Nanobody variants against a Porphyromonas Txe/YoeB toxin

A tyrosine on one of the target's helices is the landmark of this site, which mixes nonpolar and charged side chains and takes in a short strand. The target is a Txe/YoeB family addiction module toxin from Porphyromonas, and the binder is a nanobody.

Target sequence: MFQILFSQRAESDYDFITKNWSQASVRKVIKLLTEIEQDPRVGTGKPEQLKHYKDKEIWSRRIDKKNRLIYSIDNDEVLVILISMIGHYADK

Starting nanobody: ELQLVESGGGLVQAGGSLTVSCAASGRAVEYYTMGWSRQAPGKERELVAGITIGGSTVYADTVKGRFTISRDNAKNTLYLQMNSLKPEDTAMYYCAAGPYGRDFDNLKYWGQGTQVTVSG

The predicted pose of the binder on its target:
């Protein structure tokens, strides 16, 4: 099981989401986080590894049409760093 | 603004049981990683039990098998069921919460604490 840590941006995004999104949408985000704890490469939201990051394993999951959950995986530490949840960070 | 208020502490005989509660207001408990920490006089505060946003639980070795953390989303309340209590369990028990997944070292919201005293 992976440990999840939030970056400063991810913490801000999550706080905004819990204050401003519907309960159903917040629970969808929680479901994605739960899946990432179990296996960060498998689950809902069409998990996709982002190619442009040579020194890091970066993944994306779809929250909705406008928003993606972006995170890095560190297998050695069994750790996931959540990078962002609002917007399309991956389009770089 | 998440606010946390503990209750249910008191004096209990060794070998007895006690449930402490943490009533939350302002935000839903299911949005947070939550835990119970305790602090005895002259000692550092220590995590006793934690529950992740996804519902996974962790326990300190000293309480494993005796204590159970649980969360009731409908009542917006966190619980700690304490069984087989020992005098060494005597401490102020604090409810805490944070937005981090399994990072129980960075909990940001804290209650005032509830005293648990276990007499031999």
């Amino acid at each position: 099981m992976f440990q999840i840590l939030f970056s400063q941006r991810a913490e801000s995004d999550y706080d905004f989401i819990t204050k401003n999104w519907s309960q159903a949408s917040v629970r969808k985000v929680i479901k994605l986080l739960t899946e990432i704890e179990q296996d960060p490469r498998v689950g809902t939201g069409k998990p996709e590894q982002l190619k442009h990051y040579k020194d890091k394993e970066i993944w994306s999951r779809r929250i909705d049409k406008k928003n993606r959950l972006i995170y890095s995986i560190d297998n050695d530490e069994v750790l996931v760093i959540l990078i962002s949840m609002i917007g399309h960070y991956a389009d770089k | 603004e998440l606010q946390l208020v503990e209750s249910g502490g008191g004096l209990v005989q060794a070998g007895g049981s006690l449930t402490v509660s943490c009533a939350a207001s302002g935000r839903a408990v299911e949005y947070y990683t939550m835990g119970w920490s305790r602090q005895a006089p002259g000692k550092e505060r220590e995590l006793v039990a934690g529950i992740t946003i996804g519902g996974s639980t962790v326990y300190a070795d000293t309480v494993k098998g005796r204590f159970t953390i649980s969360r009731d989303n409908a009542k917006n309340t966190l619980y700690l069921q304490m069984n087989s209590l020992k005098p060494e369990d005597t401490a102020m028990y604090y409810c805490a919460a944070g937005p981090y997944g399994r990072d129980f070292d960075n909990l940001k919201y804290w209650g005032q604490g509830t005293q648990v005293t276990v007499s031999g």

Every structure and binding effect here is inferred by computation, not measured. Numbering runs sequentially along each chain rather than by an antibody scheme. Mutations are always in the binder, and each round is compared with the working design, the best so far.

In round 1, introducing R27K, Y100L and K108H is predicted to impair binding. Originally, binder Arg27 in CDR1 hydrogen bonds to target Thr18, while in CDR3 Tyr100 rests on target Phe6 and Lys108 pairs with target Glu11. A mostly neutral histidine could weaken that salt bridge, but the variant cannot be placed reliably. The starting design stays.

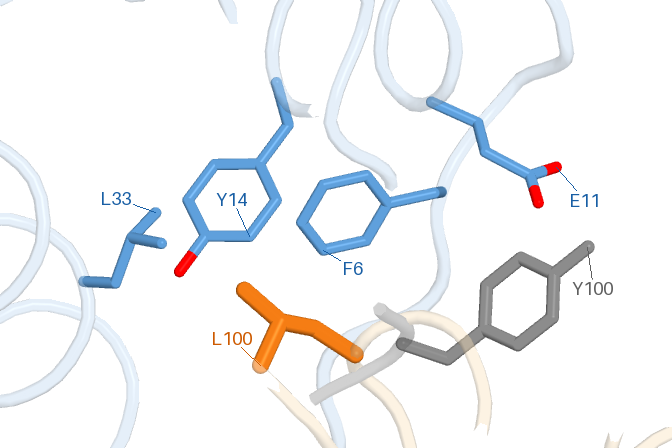
Y100L, old side chain gray and new orange, with target Phe6, Glu11, Tyr14 and Leu33 in blue. Here and below, any dashes link polar atoms that lie close in one sampled model; a bond that most other predictions lack is treated as absent in the text.

Round 2, A28L with Y31F: strongly favorable for predicted binding. In CDR1, Leu28 reaches target Gln23, where alanine had no steady contact. Phe31 keeps the backbone hydrogen bond to target Tyr14 and the packing on target Val26 and Ile30, trading Thr18 for the target's Gln23 and Arg27. Binder Tyr32 now covers target Thr18. Fuller nonpolar packing probably helps, and both mutations carry forward.

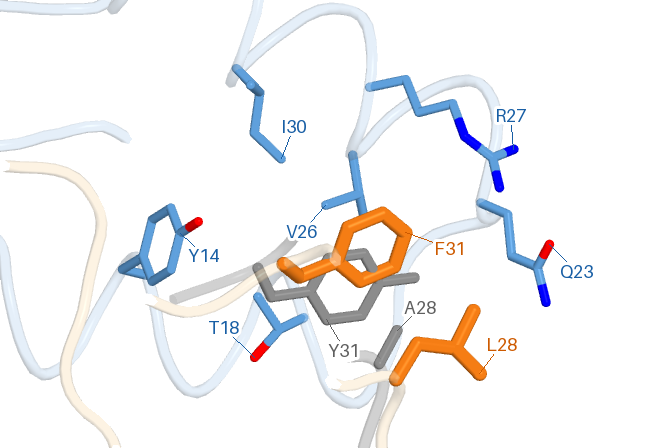
Y31F and A28L with target Tyr14, Thr18, Gln23, Val26, Arg27 and Ile30.

In round 3, the complex bearing Y32H and I53V is predicted to be much looser. Binder Tyr32 had hydrogen bonded to target Thr18, and Ile53 in CDR2 had leaned on target Ile30. Both replacements are smaller, but without a trustworthy pose the cause stays open.

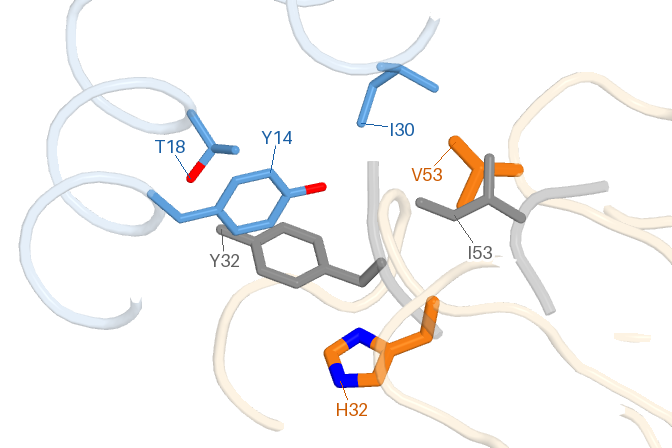
Y32H and I53V with target Tyr14, Thr18 and Ile30.

In round 4, E30R, F31Y and R102P are expected to impair binding severely. No dependable structure emerges, but two salt bridges are at stake: binder Glu30 with target Arg27, and binder Arg102 with target Glu37. The first pair would become mutually repulsive, and proline cannot sustain the second.

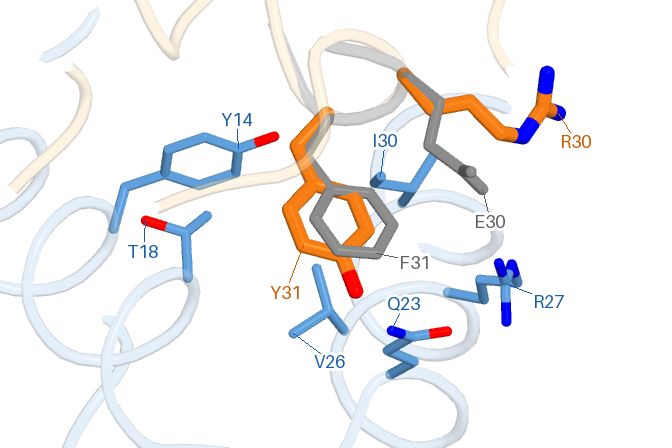
F31Y and E30R laid onto the earlier pose, with target Tyr14, Gln23, Arg27 and Ile30.

Round 5, R27K, F31V and R102S: strongly unfavorable in the prediction. Valine would probably cover less of target Gln23, Val26, Arg27 and Ile30 than the ring it replaces, and serine has no charge to offer target Glu37. This reasoning rests on the old contacts, since the new pose is uncertain.

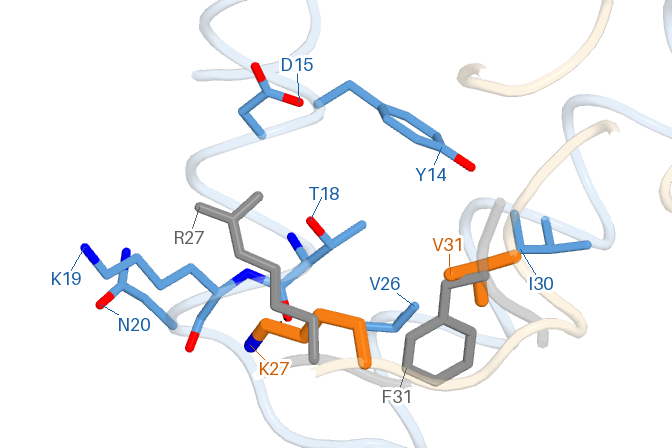
F31V and R27K with target Tyr14, Thr18, Lys19, Val26 and Ile30.

In round 6, Y100I and D103I give a much looser modelled complex. Binder Tyr100 had spanned target Ile4, Phe6, Ile30 and Leu33 while hydrogen bonding to Thr34 and Glu37. Isoleucine keeps only Phe6 and Leu33. Binder residue 103 moves from target Leu5 to Gln3, and binder Arg102 loses its salt bridge. The missing polar contacts may contribute.

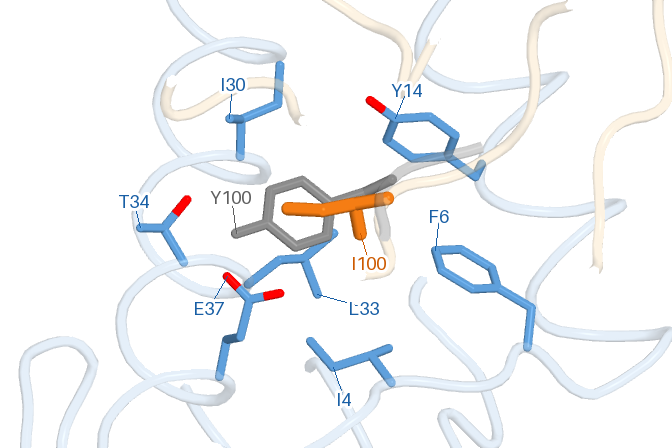
Y100I with target Ile4, Phe6, Leu33, Thr34 and Glu37.

In round 7, introducing I53T, Y100P and Y109P has essentially no predicted effect. Binder Thr53 only grazes target Ile30, Pro100 sits against target Tyr14 and Leu33, and Pro109 drops the hydrogen bond to target Asp15. Binder Arg102 switches its salt bridge from target Glu37 to Glu11, which may offset the losses. The working design is unchanged.

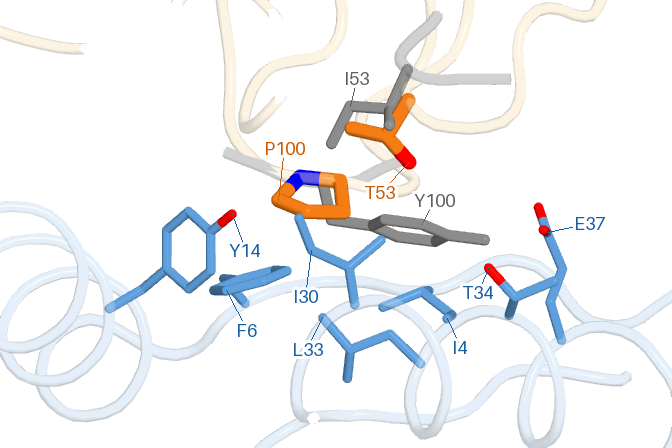
Y100P and I53T with target Tyr14, Ile30, Leu33 and Glu37.

Round 8, L28G, Y100L and Y109L: computed to be strongly unfavorable. Glycine removes the side chain touching target Gln23, and the leucines lack the hydroxyls to reach target Thr34, Glu37 and Asp15. The variant has no reliable placement, and round 7 tolerated losing both tyrosines, so those hydrogen bonds are an incomplete explanation.

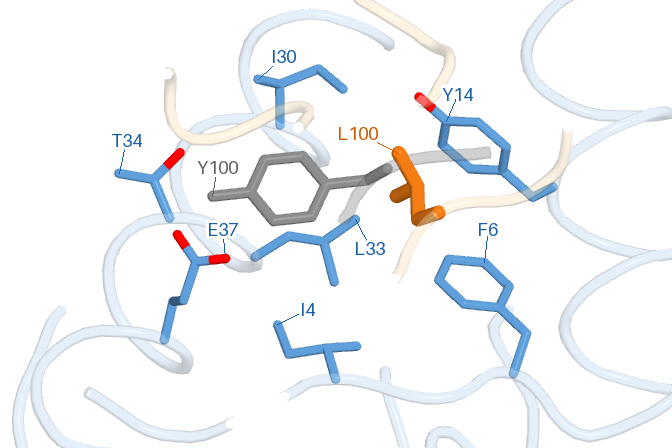
Y100L with target Ile4, Phe6, Leu33, Thr34 and Glu37.

In round 9, the complex bearing F31Y and Y100P is predicted to be about as tight as the working design's. Binder Tyr31 returns to target Thr18, giving up target Gln23 and Arg27, while Pro100 nestles against target Phe6, Tyr14 and Leu33. Proline's compact ring seems acceptable on this nonpolar patch, but neither mutation is kept.

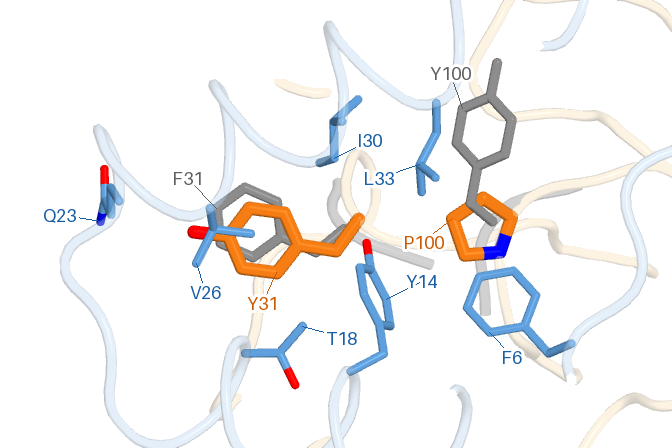
Y100P and F31Y with target Phe6, Tyr14, Thr18, Val26 and Leu33.

In round 10, I53V and R102H are predicted to improve binding. Binder Val53 still meets target Ile30. His102 gives up the salt bridge to target Glu37, instead lying against target Phe6 and hydrogen bonding to Glu11, a mixed role that suits a polar ring. Binder Tyr100 trades target Phe6 for Tyr14, and binder Arg27 and Tyr32 gain hydrogen bonds to target Asp15. Both mutations join the working design.

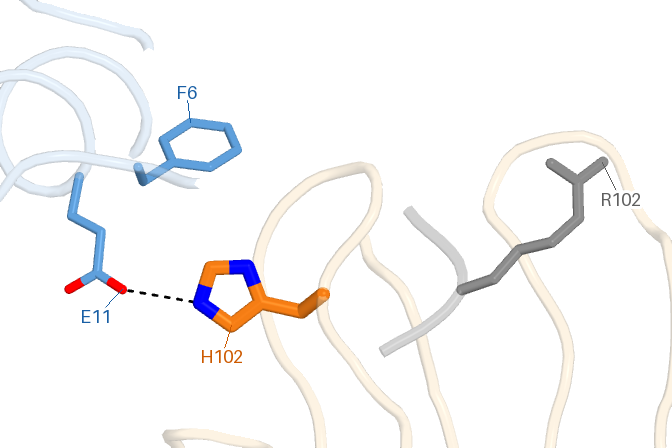
R102H with target Phe6 and Glu11, the old binder laid onto the new pose.

Round 11, V53I with G54T: unfavorable for predicted binding. The pose shifts, and binder residue 53 moves from target Ile30 to Tyr14. Thr54 reaches target Leu33 and Thr34, which glycine did not, and both it and binder Ser56 hydrogen bond to target Glu37. Binder His102 pairs backbones with target Ile4. However, binder Arg27 loses its hold on target Asp15 and Thr18, perhaps outweighing these gains.

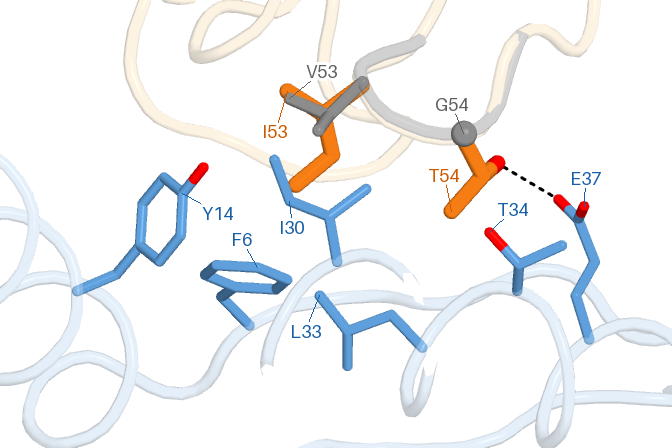
G54T and V53I with target Tyr14, Ile30, Leu33, Thr34 and Glu37, the old binder laid onto the new pose.

In round 12, the complex with Y32I, Y100D and Y109V is expected to be far looser. The three tyrosines had supplied hydrogen bonds to target Asp15, Thr18, Thr34 and Glu37. Aspartate would also bring negative charge near target Glu37 and its nonpolar neighbors, though there is no credible pose to check this against.

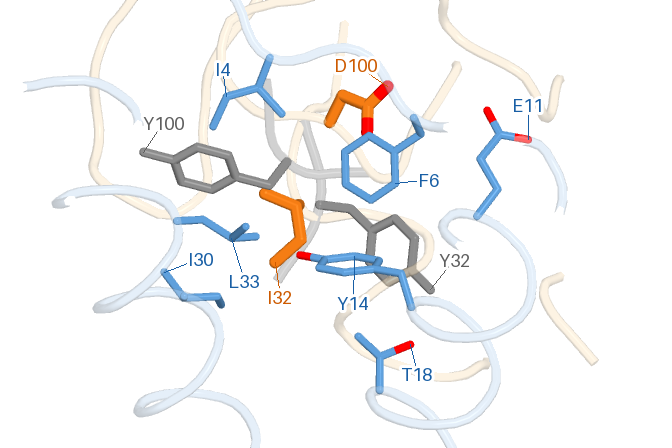
Y100D and Y32I laid onto the earlier pose, with target Glu11, Tyr14, Thr18 and Leu33.

In round 13, introducing V53I, G54T and Y100K greatly improves predicted binding. The pose shifts again: binder Ile53 touches target Tyr14 and Ile30, Thr54 and Ser56 hydrogen bond to target Glu37, and binder Arg27 lets go of target Asp15 and Thr18. Lys100 leaves the tyrosine's largely nonpolar patch to form a salt bridge with target Glu11.

Only Y100K separates this variant from round 11, so it earns the credit in this background. Plausibly, lysine satisfies one target glutamate while leaving CDR2 room at the other. All three mutations carry forward.

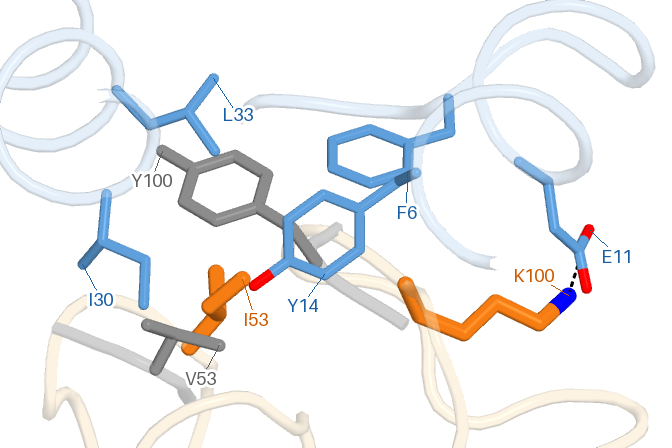
Y100K and V53I with target Glu11, Tyr14 and Ile30, the old binder laid onto the new pose.

Round 14, R27Y, G101P and D103Y: unfavorable as modelled. Binder Tyr27 loses arginine's contact with target Lys19. Pro101 settles on target Phe6 and Tyr14, where glycine only brushed the strand, and binder residue 103 remains marginal. The cost may lie elsewhere, as binder Tyr32 leaves target Thr18 and Ile53 leaves target Ile30.

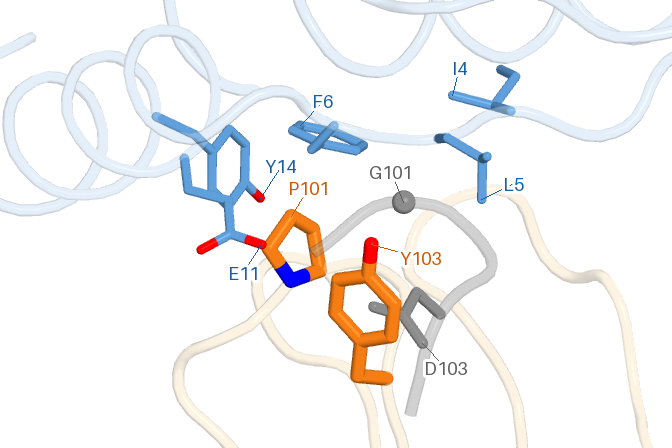
D103Y and G101P with target Ile4, Leu5, Phe6, Glu11 and Tyr14.

In round 15, R27S and H102F give a much looser predicted complex. Binder Arg27 had touched target Lys19, and His102 had hydrogen bonded to target Glu37 and the Ile4 backbone. A phenyl ring cannot replace histidine's polar nitrogens, a plausible cause, although the variant's position is unresolved.

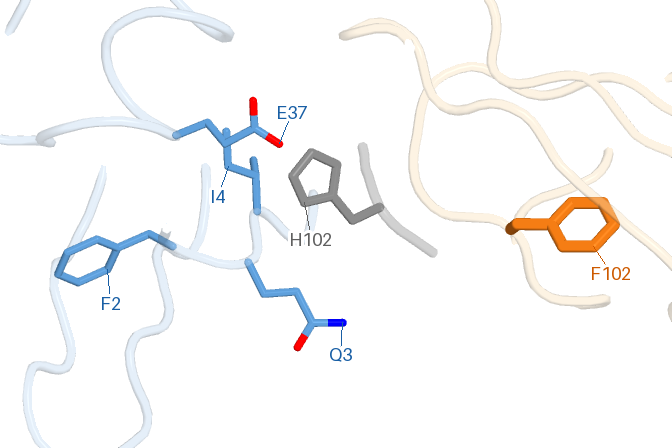
H102F laid onto the earlier pose, with target Phe2, Gln3, Ile4 and Glu37.

In round 16, R27Y, H102A and Y109R are predicted to impair binding greatly. Binder Ala102 scarcely reaches target Ile4, where histidine engaged Gln3, Ile4 and Glu37. Binder residues 27 and 109 lose target Lys19 and Asp15, respectively. The contacts with target Thr18 and Ile30 lost in round 14 vanish again, so the damage looks widely spread.

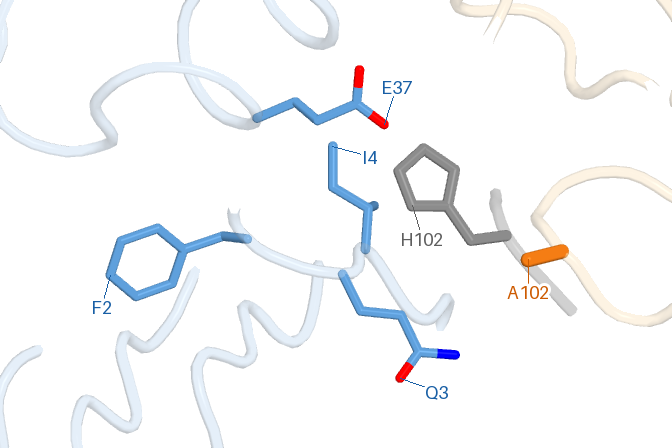
H102A with target Phe2, Gln3, Ile4 and Glu37.

The best design overall comes from round 13 and is predicted to bind far better than the start, with a confidently modelled interface. It carries A28L, Y31F, G54T, Y100K and R102H, with position 53 back at isoleucine.

Final sequence: ELQLVESGGGLVQAGGSLTVSCAASGRLVEFYTMGWSRQAPGKERELVAGITITGSTVYADTVKGRFTISRDNAKNTLYLQMNSLKPEDTAMYYCAAGPKGHDFDNLKYWGQGTQVTVSG

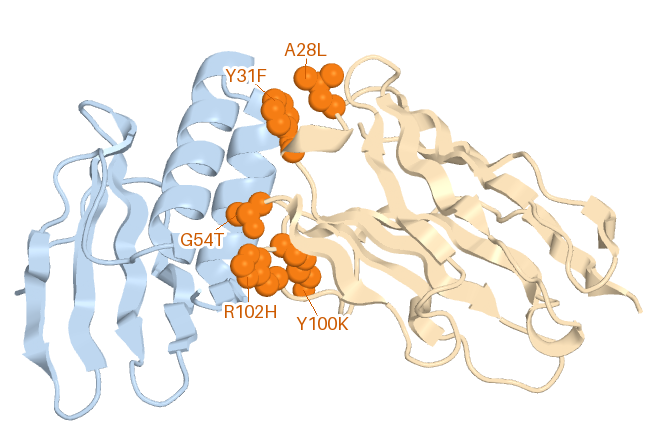
The final complex, target pale blue and binder pale orange, with side chains that differ from the start as orange spheres.

For this target, the predictions favor nonpolar binder side chains along the helices: Leu28, an aromatic ring at 31 and Ile53, together covering target Tyr14, Gln23, Val26 and Ile30. They also favor partners for the target's charges, with binder Glu30 at target Arg27, Lys100 at target Glu11, and Lys108 and Tyr109 at target Asp15. Small hydroxyl side chains at binder 54 and 56 suit target Glu37, though that arrangement pays off here only alongside Lys100. Polar rings complete the interface, with binder Tyr32 on target Thr18 and His102 between the target's strand and Glu37.

The warnings are softer, because those mutations came in groups. The predictions disfavor variants that shrink binder positions 28, 31 or 32, replace binder Arg27, reverse the charge at 30, put leucine, isoleucine or aspartate at 100, or strip the hydrogen-bonding side chain from 102.